Fitting a minibinder to a fish MHC class I-like protein

How does a small helical protein grip a surface where aromatic rings and aliphatic patches lie among charged side chains? It has to cover the greasy parts without stranding charges away from water. That is the problem posed by our target, an MHC class I-like antigen recognition-like domain-containing protein from Sinocyclocheilus grahami.

Here is the target: LVFTLTVTSFLFCHNFSSERHHLLYFYTALTKPDGLSGPVFSAVGVYDDRWISRYSNEEQTWKRDCLDAEIWRDTKEPRDPRDWFLHQVNALANCTNSTCDGLHTLQRRVGCEVEKRPDGSVMHVNAFDEYGYDGEQFIAFHSATMQWIEKTPKAKETRMKWNNQRVRRQVLKMVLTPLNHSICLLHEFIK

And here is our 64-residue starting binder: NDEDDLLTEFMLWELKQVYILNPGMSEEQRDEMYKFMKENAKDKEEFEKEFKIVKKKSEKVKAQ

Predicted structure:
């Protein structure tokens, strides 16, 4: 809750004057106890404290804000952002046939930050992919070793499985390492 | 299996977003990313149709 509320409070389009840049995506998936209806998945993208995208459960597609909407028009969204997250939270909560005893949450924070000196050189780069379960740290990707690191004993099996998924590691290498530097500098290419 | 398919679909989606949003990638990096996405796409022909749109969008981002 604190994680989500803090991000929401500060994420409107506005001018930036700092040499810090960031691109972040936040995902939330919920289990549903016995027959409750309503949205169980949400996701937002943020670039330099501006909302750039939101996932709409009603339309089952991403809506783009603060970026040129023409670039994003006709973007086919994969089924996986919603379906994969729902599969994961149901598995962690031991739900059976999508029937769960309680409300549980899975949240993901993924992205990068770059800080530049006044002369334009890169001072600091940080890339991350972090998951929380029921409000606590669950598992996080450590980019220097290219390994998932459990943050709670419940994540041990997930760590072992995800560290054996070659496709996942290769994608994160492309997203969270040198390519992340370029993404976090998107501001310099979009004016 | 279904979980592996969901994971792959999501990961290729993430790479497409990186491809579109990163105008600073070298052509060598773009080719490497394209080859990886194609190698892992379940339907190669469908992938190629979609990728033409991805590439067009990335060119629009570069032009801005």
């Amino acid at each position: 809750l604190v994680f989500t509320l803090t991000v929401t409070s500060f994420l409107f389009c506005h001018n930036f004057s700092s040499e810090r840049h960031h691109l972040l995506y936040f995902y939330t998936a919920l289990t549903k106890p016995d027959g409750l209806s309503g949205p169980v998945f949400s996701a937002v993208g943020v670039y330099d404290d501006r909302w750039i995208s939101r996932y709409s459960n009603e339309e089952q597609t991403w809506k783009r804000d603060c970026l040129d909407a023409e670039i994003w028009r006709d973007t086919k969204e994969p089924r996986d952002p919603r379906d994969w997250f729902l599969h994961q939270v149901n598995a962690l909560a031991n739900c059976t046939n999508s029937t769960c005893d309680g409300l549980h949450t899975l949240q993901r924070r993924v992205g990068c930050e770059v800080e530049k000196r006044p002369d334009g050189s890169v001072m600091h780069v940080n890339a991350f992919d972090e998951y929380g379960y029921d409000g606590e740290q669950f598992i996080a990707f450590h980019s220097a070793t290219m390994q998932w690191i459990e943050k709670t004993p419940k994540a041990k099996e997930t760590r072992m499985k995800w560290n054996n998924q070659r496709v996942r590691r290769q994608v994160l290498k492309m997203v969270l390492t040198p390519l992340n530097h370029s993404i976090c500098l998107l501001h310099e290419f979009i004016k | 299996n279904d979980e592996d398919d969901l994971l792959t679909e999501f990961m290729l989606w993430e790479l497409k977003q990186v491809y579109i949003l990163n105008p600073g990638m070298s052509e060598e990096q773009r080719d490497e990313m394209y080859k990886f996405m194609k190698e892992n796409a379940k339907d190669k022909e469908e992938f190629e149709k979609e990728f033409k749109i991805v590439k067009k969008k990335s060119e629009k981002v570069k032009a801005q």

Every structure and binding effect here is computed, and none is measured. Each design edits the best one so far, our baseline. The starting binder has no reliable placement on the target.

We begin with D4E/K57L, which probably leaves the modelled binder holding the target more tightly. Binder L57, in helix 3, lies against target W72 and T75, surfaces that plausibly suit leucine, while binder E4, in helix 1, makes no lasting contact. We cannot divide the credit, and both edits enter the baseline.

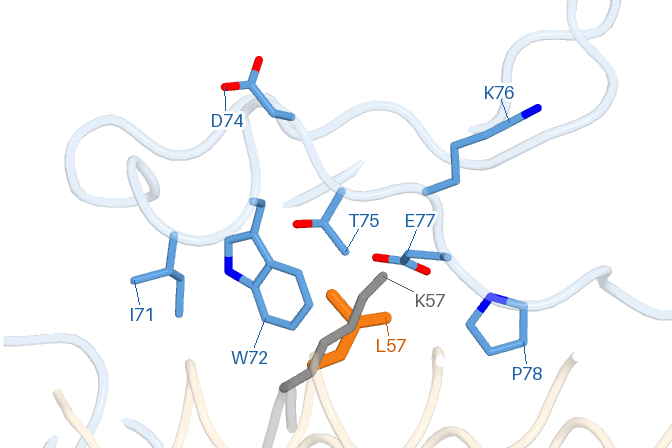
K57L near target W72 and T75, with the old side chain gray, the new one orange and target residues blue. The close-ups each come from a single predicted structure, whose polar contacts are dashed; the discussion ignores those that don't recur across predictions.

In the modelling, N40D/K55E appears to compromise binding. In the baseline, binder N40 in helix 2 hydrogen-bonds to target R166, and binder K55 in helix 3 has no regular partner. Aspartate might seem a natural match for arginine, but this design cannot be placed with confidence, and the baseline stays.

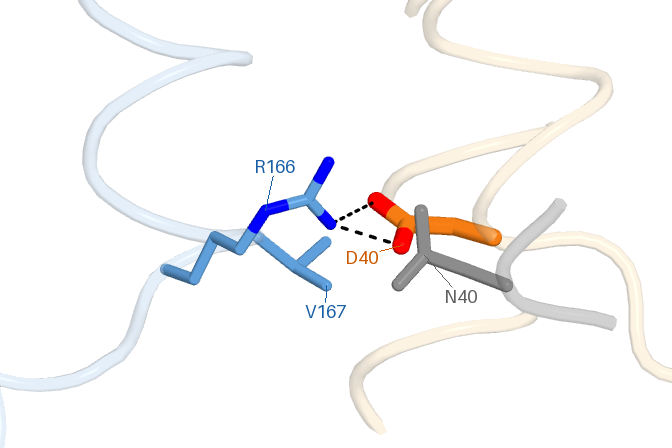
N40D beside target R166 and V167.

Applied to this binder, K16A/N40D is predicted to be highly detrimental. It shortens binder K16, which rests on target P78 from helix 1, and again alters the partner of target R166. No dependable pose remains, and either edit could be responsible.

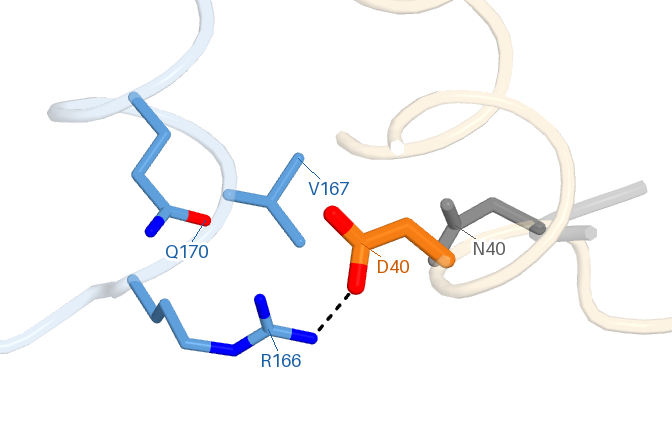
N40D with target R166, V167 and Q170.

Under K16A alone, predicted affinity drops sharply, again without a dependable pose. On this baseline, the lysine's long hydrocarbon stem may give target P78 cover that alanine cannot. The lysine stays.

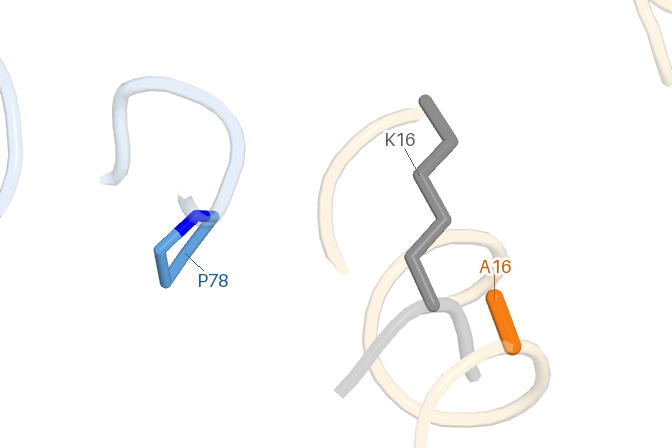
K16A beside target P78.

M11D/L57K leaves computed binding about unchanged. Binder M11, in helix 1, lies against target V167, R168 and V171, of which aspartate keeps only V171. The restored lysine merely grazes target I71 and D74. The binder shifts, however, and new contacts, including a hydrogen bond from its W13 to the backbone of target K76, may compensate. We keep the baseline.

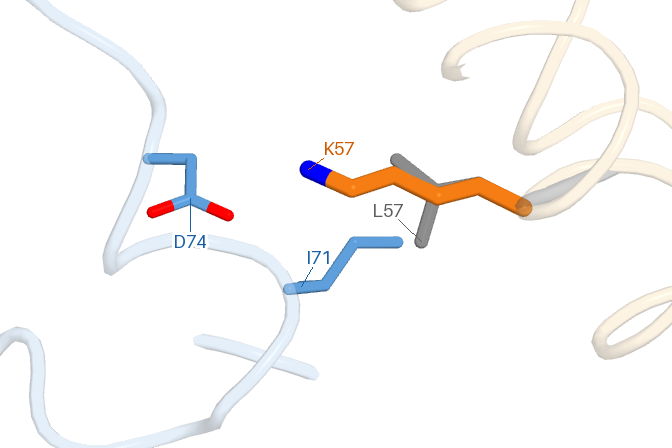
L57K near target I71 and D74, with the old binder laid onto the new pose.

D31E/N40D is expected to leave the binder holding on much less tightly. Both edits sit in helix 2, where binder D31 has no stable contact, and the pose becomes uncertain. Suspicion falls on changing the partner of target R166, though that edit is not isolated.

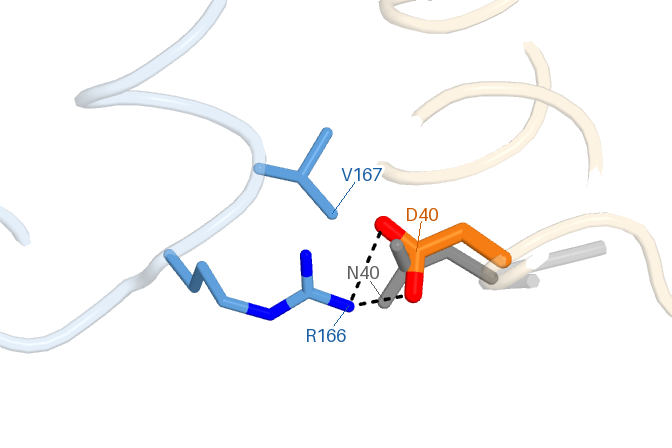
N40D near target R166 and V167.

By the calculation, L12F/D31E appears to boost binding. Neither position, in helices 1 and 2, steadily touches the target before or after, so their contacts do not explain it. Elsewhere, binder F36 gains target V167, binder I53 gains target K76, and binder K60 hydrogen-bonds to the backbone of target I71. Both edits carry forward.

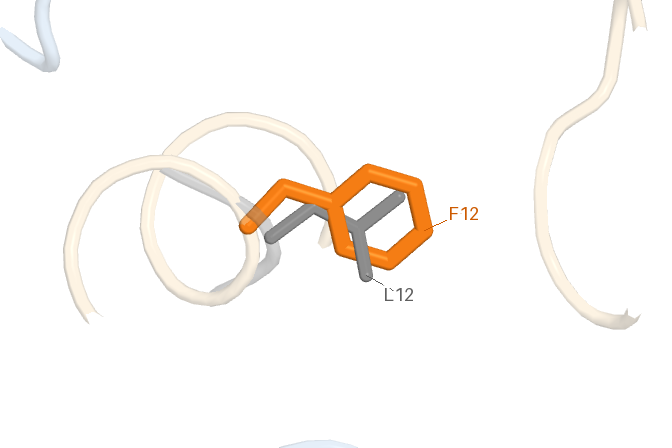
L12F, with no target residue close enough to draw.

Applied to this new baseline, N40D/K55E is predicted to be strongly detrimental. This time binder D40 forms a salt bridge with target R166, while binder position 55 still has no partner. But binder W13 gives up packing against target Y27 and D80 and gains P78. A new charge pair apparently need not improve the interface as a whole.

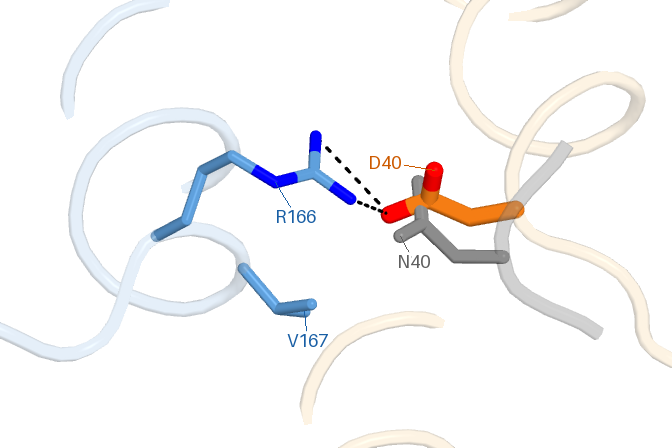
N40D alongside target R166 and V167.

Under E32I/N40K, computed affinity falls steeply. In baseline helix 2, E32 leans on target M174 and N40 bonds to target R166. Lysine could repel that arginine, but with two edits and no trustworthy pose, this remains an inference.

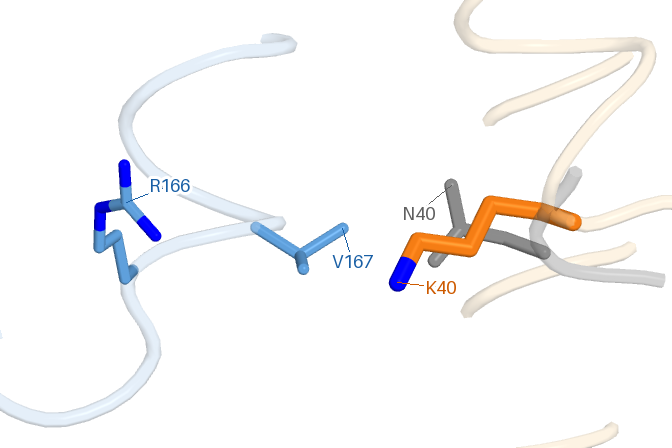
N40K beside target R166 and V167.

E9K/E14H greatly weakens predicted binding. These glutamates in binder helix 1 form salt bridges with target R79 and R108, respectively. Lysine reverses one charge and histidine removes the other, which may be why the binder no longer finds a clear position.

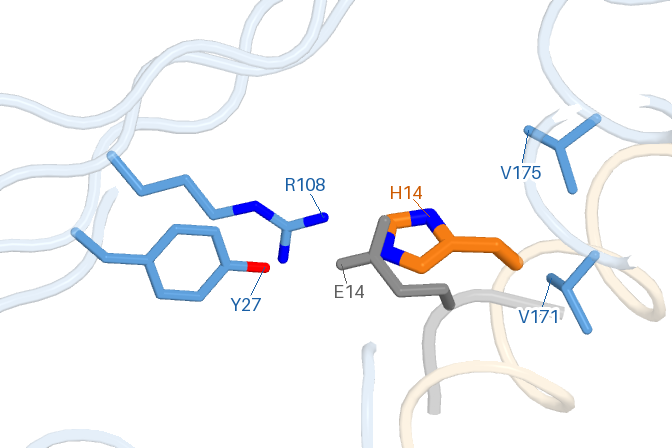
E14H among target Y27, R108, V171 and V175.

K56N probably tightens binding in the model. Both side chains only brush target T75 from helix 3, so the local contact offers little explanation. Nearby, binder I53 gains target E77, and binder K60 trades a hydrogen bond to target T75 for packing against target W72. The edit joins the baseline.

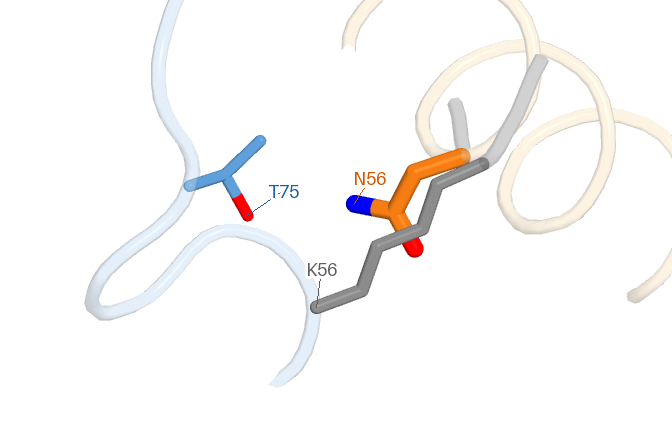
K56N beside target T75.

In the prediction, L6G/F10M appears to compromise binding severely. In helix 1, binder L6 covers target D83, W84 and H87, and binder F10 nestles against target P81, W84, F85 and R108. Afterwards the pose shifts: glycine scarcely reaches target V167, and methionine meets target Y27, P78 and P81. Uncovering the aromatic patch is a likely cost, and glycine may also loosen the helix.

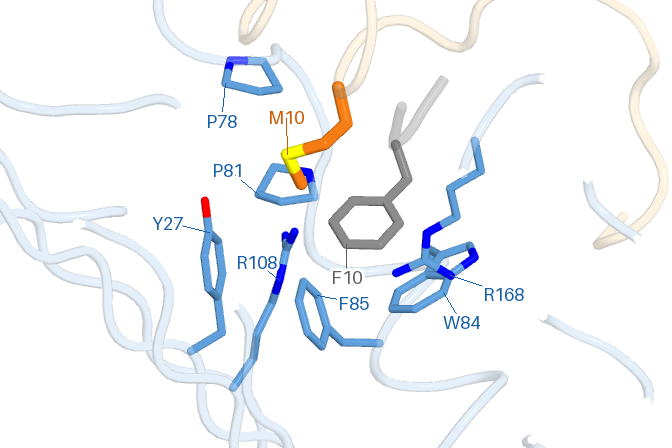
F10M with target Y27, P78, P81, W84, F85 and R108.

Applied here, E14W/K16V is predicted to be very damaging. Tryptophan cannot replace binder E14's salt bridge to target R108, and valine, a poor helix former, replaces the lysine lying on target P78. Either could explain why no convincing pose emerges.

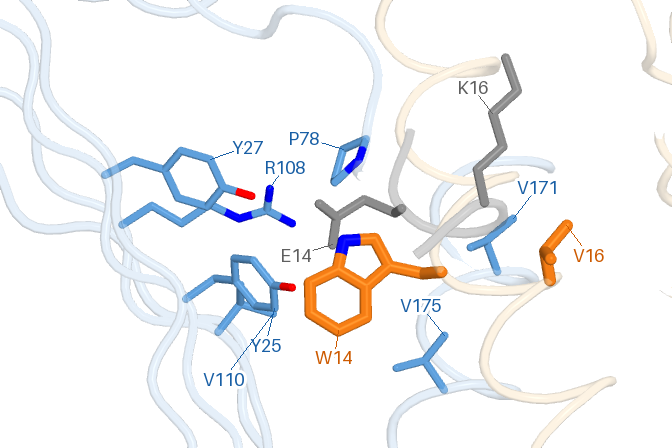
E14W/K16V with target Y25, Y27, P78 and R108.

Under K16A/V18E, predicted affinity goes up. Binder A16 now only skims target P78, and binder position 18, also in helix 1, keeps target V175 but loses target I183. Those thinner contacts do not explain the gain, though binder I53 picks up target P78 and may stand in for the lysine. K16A alone was costly on an earlier baseline, so its effect seems to depend on V18E or the intervening edits. We carry both forward.

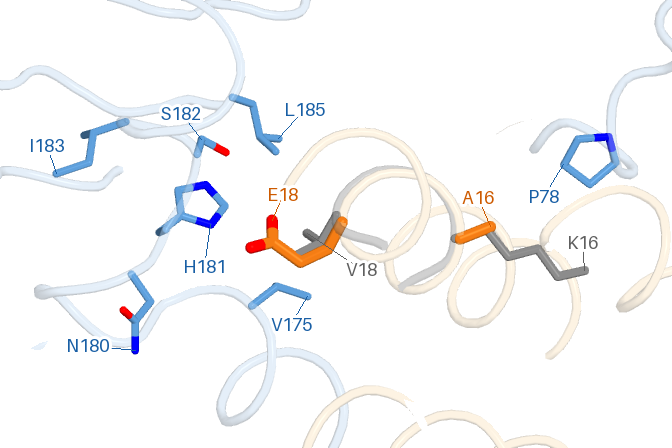
K16A/V18E with target P78, V175 and I183.

E14R/E32Y sharply weakens computed binding. Arginine puts a positive charge where binder E14 paired with target R108, while tyrosine replaces the glutamate against target M174. Repulsion is plausible, but the more general reading is that every replacement at position 14 removes an acidic partner. No reliable pose survives.

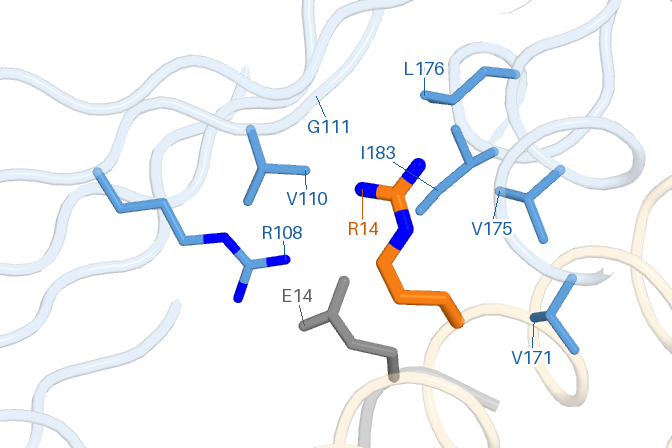
E14R near target R108, V110, V171 and V175.

L21M/Q64M probably leaves the modelled binder holding just as tightly. In helix 1, binder position 21 exchanges glancing contacts with target Y25, R64 and F189 for packing against target I183. At the binder's tail, methionine keeps target L67 and I71 and adds W72 and I190. The added contact brings no clear benefit, and the baseline stands.

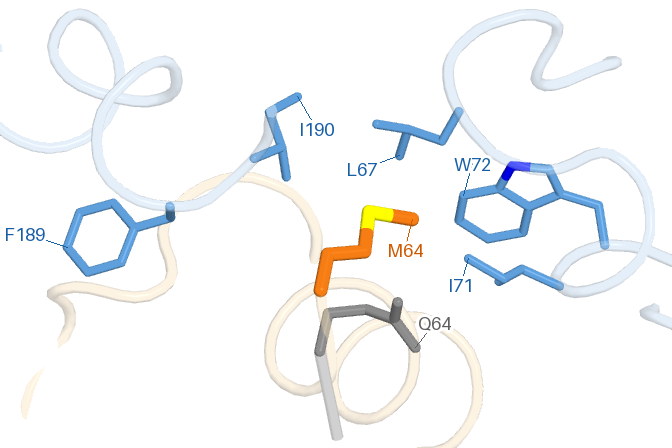
Q64M among target L67, I71, W72, F189 and I190.

By the calculation, G24K appears to be neutral. This binder loop glycine has no steady partner, whereas lysine reaches target F189, and binder E18 picks up target I183. Perhaps these contacts are too exposed to matter much. The edit is not kept.

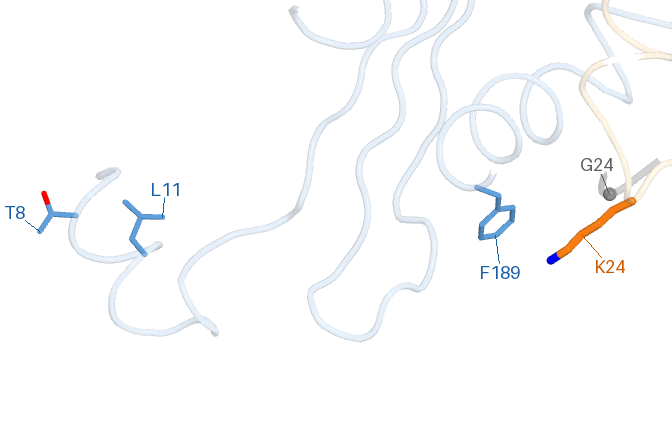
G24K near target T8, L11 and F189.

The best design therefore carries D4E/L12F/K16A/V18E/D31E/K56N/K57L. It has a confidently modelled interface and is predicted to bind far better than the start.

Its sequence is: NDEEDLLTEFMFWELAQEYILNPGMSEEQREEMYKFMKENAKDKEEFEKEFKIVKNLSEKVKAQ

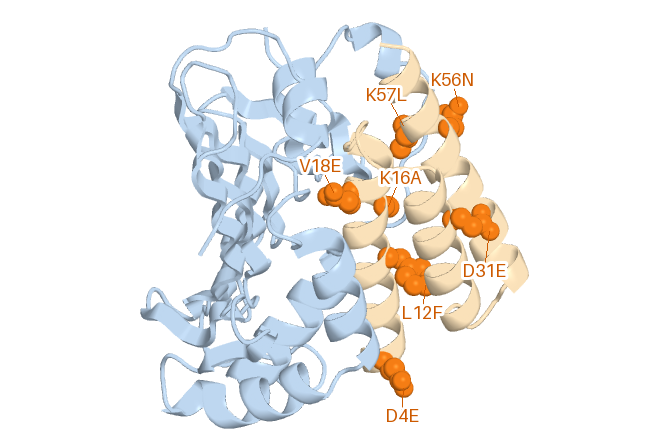
The final complex, target pale blue and binder pale orange, with side chains that differ from the start as orange spheres.

So what does this target want? Along binder helix 1, the predictions favor bulky hydrophobic residues, L6 and F10, against the patch around target W84, with binder W13 hydrogen-bonding to target Y27 and lying along the target's P78 to P81 loop. They favor acidic side chains at binder positions 9 and 14, facing target R79 and R108, although the evidence for positions 6, 9, 10 and 14 comes from paired edits.

In helix 2, the favored binder offers neutral N40 to target R166 and aromatic F36 to the surface around target V171 and M174. In helix 3, its E46 and E50 pair with target R79, while its aliphatic I53, V54 and L57 cover target W72 and the T75 to P78 stretch, though lysine at 57 is tolerated alongside M11D.

The predictions argue against removing the helix 1 acids at 9 and 14, stripping positions 6 and 10 together, or putting either charge at 40. They tolerate alanine at 16 only in some surroundings, and give little reward for extra packing from positions 21, 24 and 64. Some gains come from residues that hardly meet the target, so each edit is best judged by what happens across the whole interface.